Designing a minibinder against the phosphodiesterase delta subunit

The surface covered by the binder consisted of several beta strands, neighboring loops and short helical segments, with a mixture of nonpolar and charged side chains. It belongs to retinal rod rhodopsin-sensitive cGMP 3',5'-cyclic phosphodiesterase subunit delta, a carrier of prenylated proteins. All structures and binding effects described here were computed, and none was measured.

Target sequence: MSATDERAKEILRGFKLNWMNLRDAETGKILWQGTEDLSVPGVEHEARVPKKILKCKAVSRELNFSSAEQMEKFRLEQKVYFKGQCLEEWFFEFGFVIPNSTNTWQSLIEAAPESQMMPANVLTGNVIIETKFYDDDLLVSTSRVRLFYV

Starting binder, 93 residues: DEAVRRLIRELGATREDYEMALEYLRRMVGDEMSEEELREFAMILLRNAVKEAQRAARRRGEGSVPPAEIGREEFEEQIRKAFRYSFFYEPRQ

A model of the two together, with the target as the first chain:
């Protein structure tokens, strides 16, 4: 096992996603909240989000995480799969993470106009969000969440 | 069917452009939608593909380009992009 593999395991061992909110950015109302650590690799997580989220012009995502280890450039690469086909890839950068810290990370995600969104019955159960957690170029974890629109 | 003809005229597009959008949509989600839904979403997809093509032309400094003058291969790419827009949110920089 390489030194970089050991470092990735150390970071992962000390990392926890405490909670996440999805909020209508226009009204400020919380649409969905989860306390399951969706960053845990090796399982397919499930998230049941209200179908009305598809009508929002913008969604504010708030991630609260704790990290025992320092990270120089914490960032995410997310791929959005529909029926196994990757349709989008998103990049988010948090930056420097203080060791033994708890942080809230807000990201703004804008929707296409409402008339462009796929119906909930098409999307539900067919969308996988694959998230790769990095410290700069070091892959720390890969997790997967299947979305259901309810 | 009259709604489709009206949209095509409004956009300056062709029947072929609409059929390309519809065929793409059928391939991607045809088993999940009724024929009425497919028709309605294909019209949305066509409108958005035209918008994407116009955006691309402006970025190249070409001004506004009539949809009927856009090459088949380029328009297929704009349909693919528009489908992705319709499907997901985009992060703001």
């Amino acid at each position: 096992m390489s030194a970089t593999d050991e470092r990735a395991k150390e970071i992962l061992r000390g990392f926890k996603l405490n909670w996440m909110n999805l909020r209508d950015a226009e009204t400020g109302k919380i649409l969905w909240q989860g306390t399951e650590d969706l960053s845990v690799p090796g399982v397919e997580h499930e998230a049941r989000v209200p179908k009305k989220i598809l009508k929002c012009k913008a969604v504010s995502r708030e991630l609260n995480f704790s990290s025992a280890e320092q990270m120089e450039k914490f960032r995410l690469e997310q791929k959005v799969y529909f029926k196994g086909q990757c349709l989008e890839e998103w990049f988010f950068e948090f930056g420097f993470v203080i060791p033994n810290s708890t942080n809230t990370w807000q990201s703004l995600i804008e929707a296409a106009p409402e008339s462009q969104m796929m119906p909930a019955n098409v999307l539900t159960g067919n969308v996988i969000i694959e998230t790769k957690f990095y410290d700069d170029d070091l892959l720390v974890s890969t997790s997967r969440v299947r979305l259901f629109y309810v | 069917d009259e709604a489709v003809r009206r949209l095509i005229r409004e956009l300056g597009a062709t029947r072929e452009d609409y059929e390309m959008a519809l065929e793409y949509l059928r391939r991607m989600v045809g088993d999940e939608m009724s024929e009425e839904e497919l028709r309605e979403f294909a019209m949305i997809l066509l409108r958005n593909a035209v918008k994407e093509a116009q955006r691309a032309a402006r970025r190249r400094g070409e001004g506004s380009v009539p949809p009927a003058e856009i090459g088949r291969e380029e328009f297929e790419e704009q349909i693919r992009k528009a489908f992705r827009y319709s499907f997901f949110y985009e992060p703001r920089q």

Each design added mutations to the current lead, the best binder up to that point, and was compared with it. The starting binder could not be placed on the target with confidence.

Design 1. R84K altered the binder's fourth helix and Y89F the following loop, where neither original residue had reliable contacts. With both included, the binder was predicted to track the current lead closely, and they were dropped. Its placement remained uncertain, so these conservative changes revealed little.

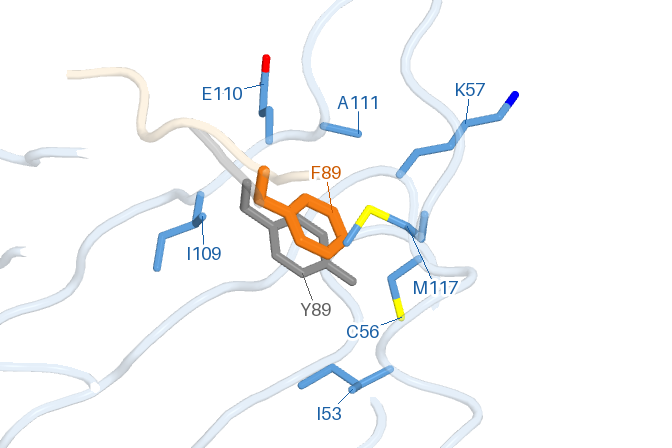
Y89F near target I109, E110 and M117, with the old side chain gray, the new one orange and target residues blue. Throughout, dashed lines are the polar contacts of just the one model drawn; the text follows the consensus of the predictions, so the two can differ.

Design 2. S86L replaced a small polar residue in the fourth helix that had no assignable contacts. The model indicated greatly improved binding, and this became the current lead. The binder now had a defined position, with L86 against target M118 and a hydrogen bond between their backbones. Leucine probably supplied a nonpolar surface for the methionine that serine could not.

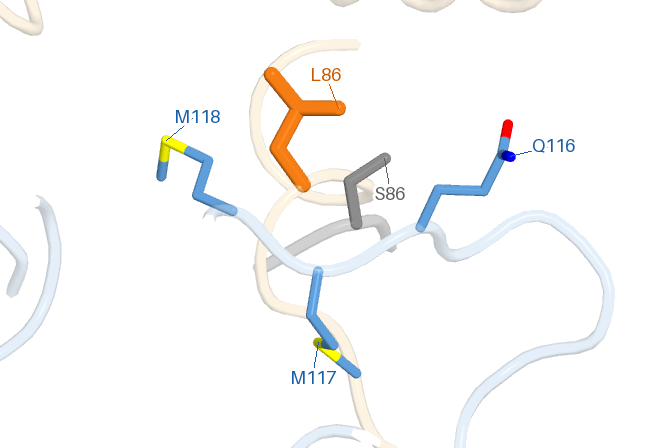
S86L beside target Q116, M117 and M118.

Design 3. R92I and Q93D changed the binder's tail. R92 had a salt bridge to target E110 and a backbone hydrogen bond to target L108, while Q93 grazed target F91, F92 and E93. The pair was a predicted regression and was discarded. I92 kept the backbone bond without the salt bridge, D93 made no lasting contact, and binder F41 lost target M117. Neither mutation could be blamed individually.

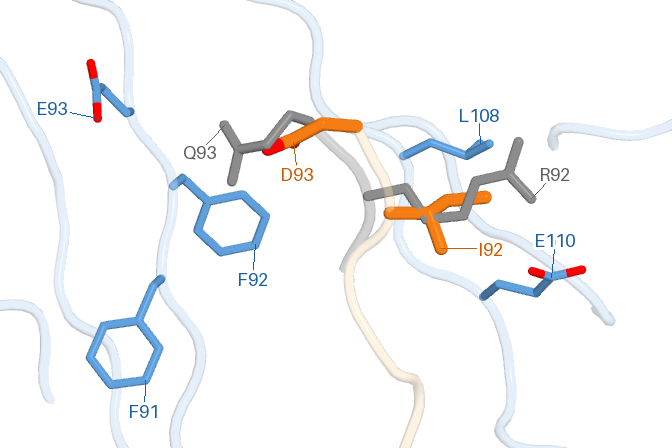
R92I and Q93D with target F91, F92, E93, L108 and E110.

Design 4. L86Q changed the leucine resting on target M118, and R92L the arginine paired with target E110. Under these mutations, predicted affinity fell sharply, and the current lead stayed. The binder no longer had a reliable placement. A polar residue at 86 was a plausible cause, given the earlier serine, although R92L may have contributed.

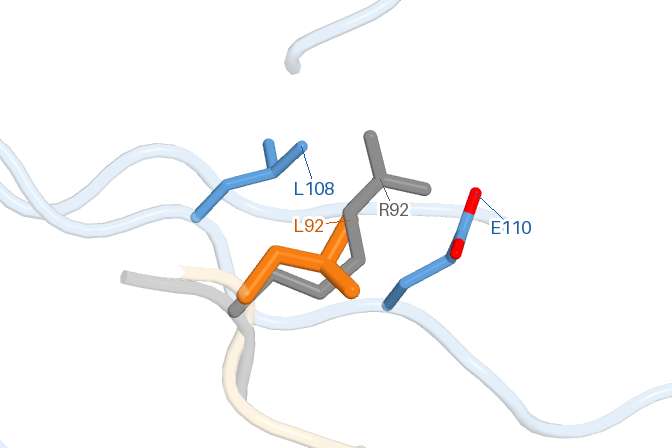
R92L near target L108 and E110.

Design 5. Y89W enlarged a binder loop residue that lay against target W90, I109, E110, A111 and M117. The predicted consequence was better binding, making this the current lead. W89 kept those neighbors and the backbone-mediated hydrogen bond to target W90, and also reached target V59. The larger ring probably filled this mostly nonpolar site more completely.

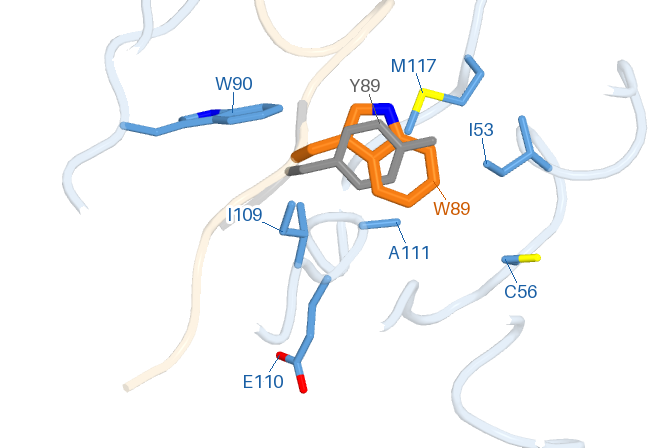
Y89W among target W90, I109, E110, A111 and M117.

Design 6. F83M and R84Y were adjacent in the fourth helix. Binder F83 had nestled against target F82, L87 and M118, whereas R84 only brushed target L87 and E88. With these built in, the binder was expected to be a much looser partner, and both were rejected. Y84 touched target E88, but M83 barely reached target M118. Losing the phenyl ring's packing was a likely cost, though it was not tested alone.

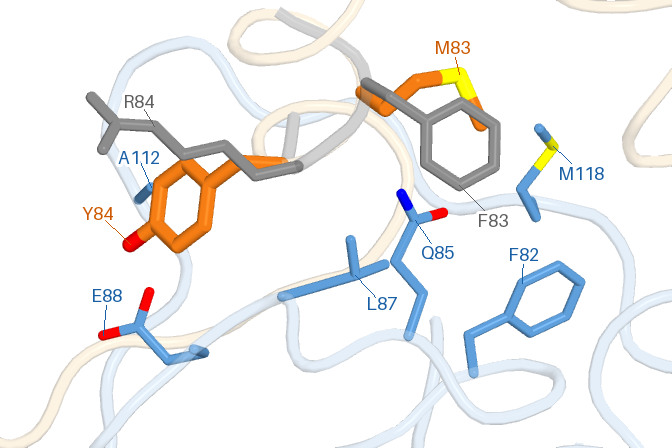
F83M and R84Y with target F82, L87, E88 and M118.

Design 7. V29Q and E32A altered the binder's second helix. Both original residues touched target V122, and E32 also formed a salt bridge with target K83 and a backbone-mediated hydrogen bond with target N121. Carrying both, the binder was predicted to fall far short of the current lead, which was retained. No dependable complex emerged. Putting an amide on a nonpolar patch, removing a charge pair, or both could have been responsible.

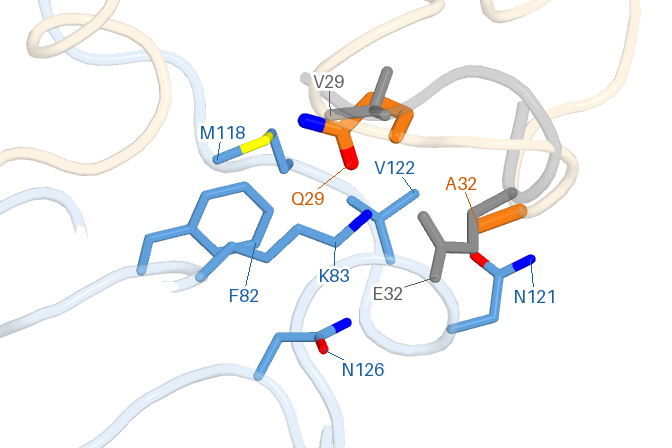
V29Q and E32A near target K83, M118, N121 and V122.

Design 8. F41W changed a third-helix residue lying on target M117, M118 and P119. F87I changed a fourth-helix residue contacting target V80, L87, L123, V127 and Y149. The calculation gave improved binding, and both entered the current lead. W41 extended to target Q116, I87 settled against target F82, L87 and M118, and binder R84 gained a salt bridge with target E88. Broader coverage of the target loop may have helped, but the credit could not be divided.

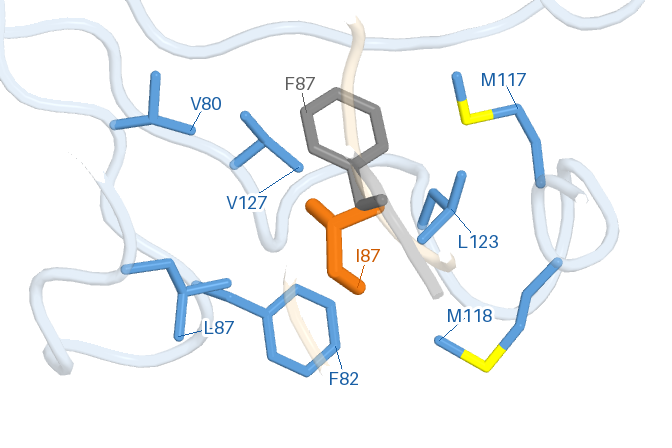
F87I among target V80, F82, L87, M118, L123 and V127.

Design 9. W41I replaced the binder tryptophan spanning target Q116 through P119. This was a large predicted step backward, so tryptophan stayed. I41 touched only target M118. Nonpolar character alone seemed insufficient, since a short, branched side chain could not cover the loop as an aromatic ring did.

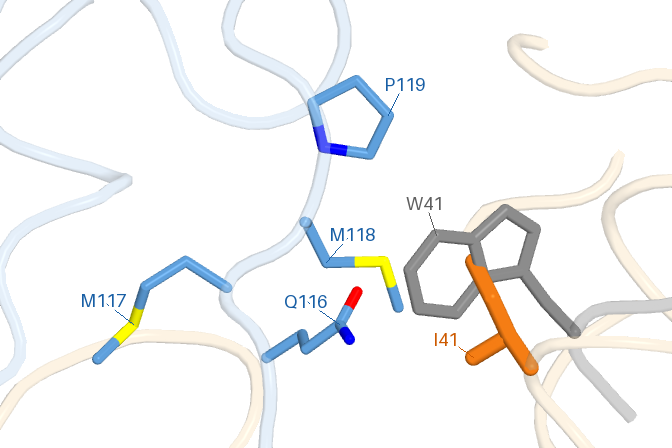
W41I beside target Q116, M117, M118 and P119.

Design 10. K51R exchanged positive residues in the third helix, where the lysine had scarcely reached target E114. Predicted affinity held roughly steady, and the mutation was not adopted. R51 rested against target E114 without forming a salt bridge, a contact that apparently added little.

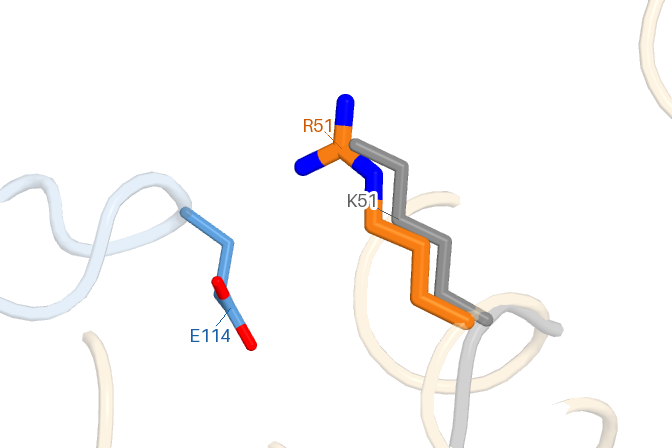
K51R beside target E114.

Design 11. R92G removed the binder side chain that formed a salt bridge with target E110. Binding was computed to remain about the same, and the current lead kept its arginine. G92 made a backbone hydrogen bond to target L108. The salt bridge thus looked dispensable, and its loss was a doubtful explanation for designs 3 and 4.

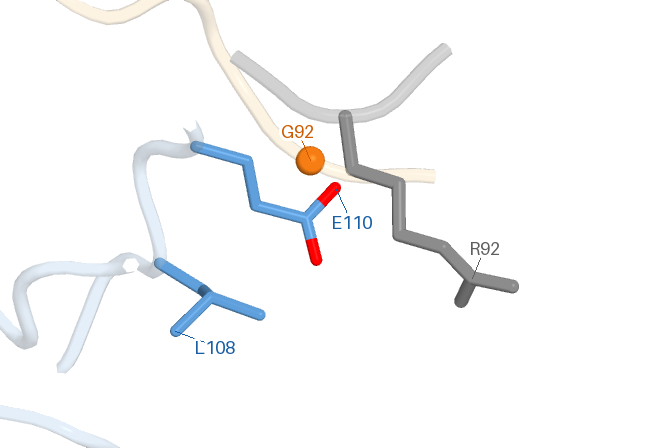
R92G with target L108 and E110.

Design 12. W89Y restored the binder's original tyrosine. In the current lead, W89 contacted target I53, L54, V59, I109, E110, A111 and M117, and hydrogen-bonded to the backbone of target C56. The revertant was predicted to be a looser partner and was set aside. Y89 bonded to the backbones of target I53 and C56 but no longer packed against target I53 or L54. In agreement with design 5, nonpolar coverage seemed more valuable than an added hydrogen bond.

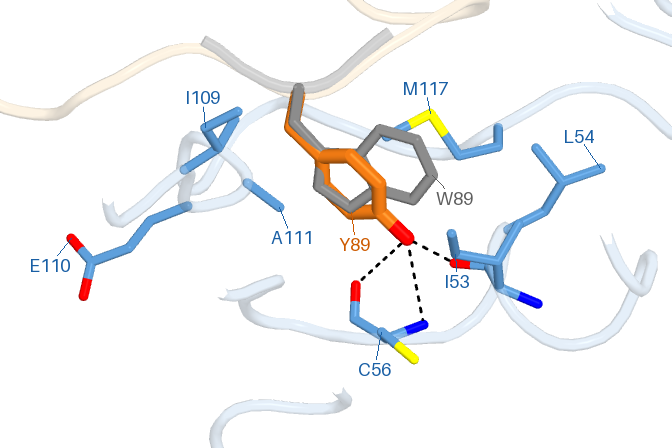
W89Y among target I53, L54, C56, I109 and M117.

Design 13. D17Q changed a second-helix residue with no persistent target contact, and K51R again replaced the lysine that grazed target E114. With both present, the binder was predicted to outbind the current lead, which it replaced. R51 now formed a salt bridge with target E114 and a hydrogen bond to the backbone of target P113. Because K51R alone had changed little, D17Q appeared to matter, by itself or in combination. Q17 remained clear of the target, so the contacts did not explain how.

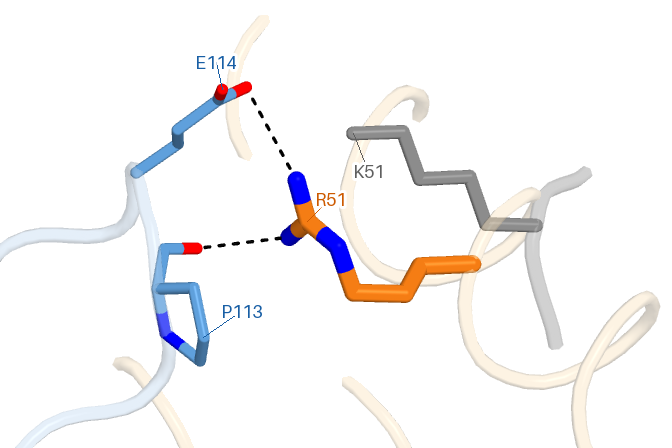
K51R with target P113 and E114.

Design 14. L86W enlarged the binder residue on target M118, while F88R replaced a loop phenylalanine resting on target V80 and I129. The model returned severely impaired binding, and neither was kept. W86 retained target M118 and added Q116, but binder W41 lost target Q116 and M117. R88 left its nonpolar partners for a salt bridge with target E88. Crowding at 86 or the vacated patch at 88 could each have hurt.

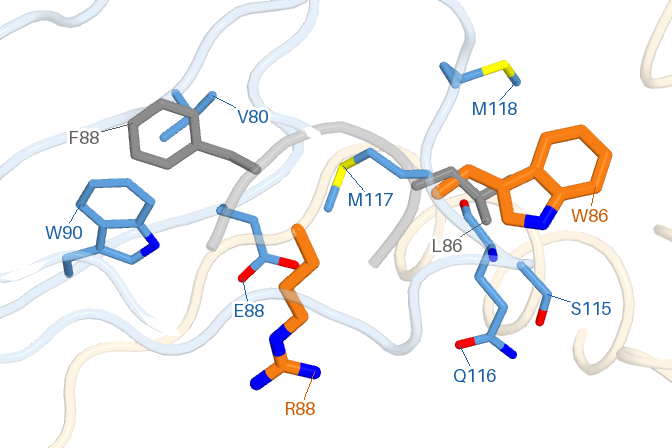
L86W and F88R with target V80, E88, Q116, M117 and M118.

Design 15. M28I changed a second-helix residue that touched target F82 and made a backbone-mediated hydrogen bond with target K83. F88L shrank the residue on target V80 and I129. Together they were a steep predicted regression and were discarded. I28 preserved its contacts, whereas L88 kept target V80 but traded target I129 for E88 and W90. Binder V29 and M33 also lost target M118 and P119, respectively. As in design 14, removing the ring at 88 was suspect but not isolated.

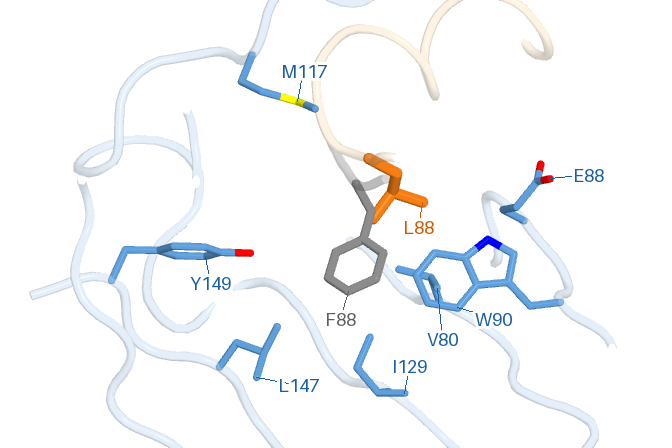
F88L among target V80, E88, W90 and I129.

Design 13 was the best overall, carrying D17Q, F41W, K51R, S86L, F87I and Y89W. It had a confidently modelled interface and was predicted to bind far better than the starting binder.

Final sequence: DEAVRRLIRELGATREQYEMALEYLRRMVGDEMSEEELREWAMILLRNAVREAQRAARRRGEGSVPPAEIGREEFEEQIRKAFRYLIFWEPRQ

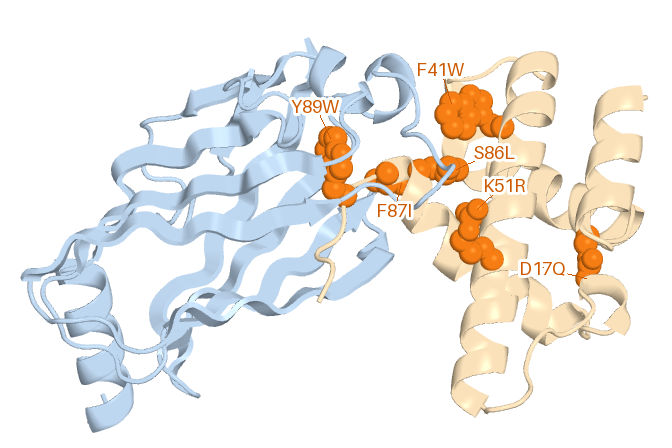
The final complex, with the target pale blue, the binder pale orange and side chains that differ from the start as orange spheres.

For this target, the predictions favored nonpolar packing around its Q116–P119 loop and the neighboring strands. The clearest preferences in the binder were leucine at 86 against target M118, a broad aromatic at 41 across that loop, and tryptophan at 89 reaching target I53, L54 and V59. Evidence from paired mutations, which was less decisive, favored F83 and I87 near target F82 and L87, F88 on target V80 and I129, and V29 and E32 beside target V122 and K83. R51 facing target E114 was favored only together with Q17, while position 92 tolerated losing its side chain. The predictions argued against a polar residue at 86 and against shrinking 41 or 89, and more tentatively against enlarging 86 or giving up the rings at 83 and 88.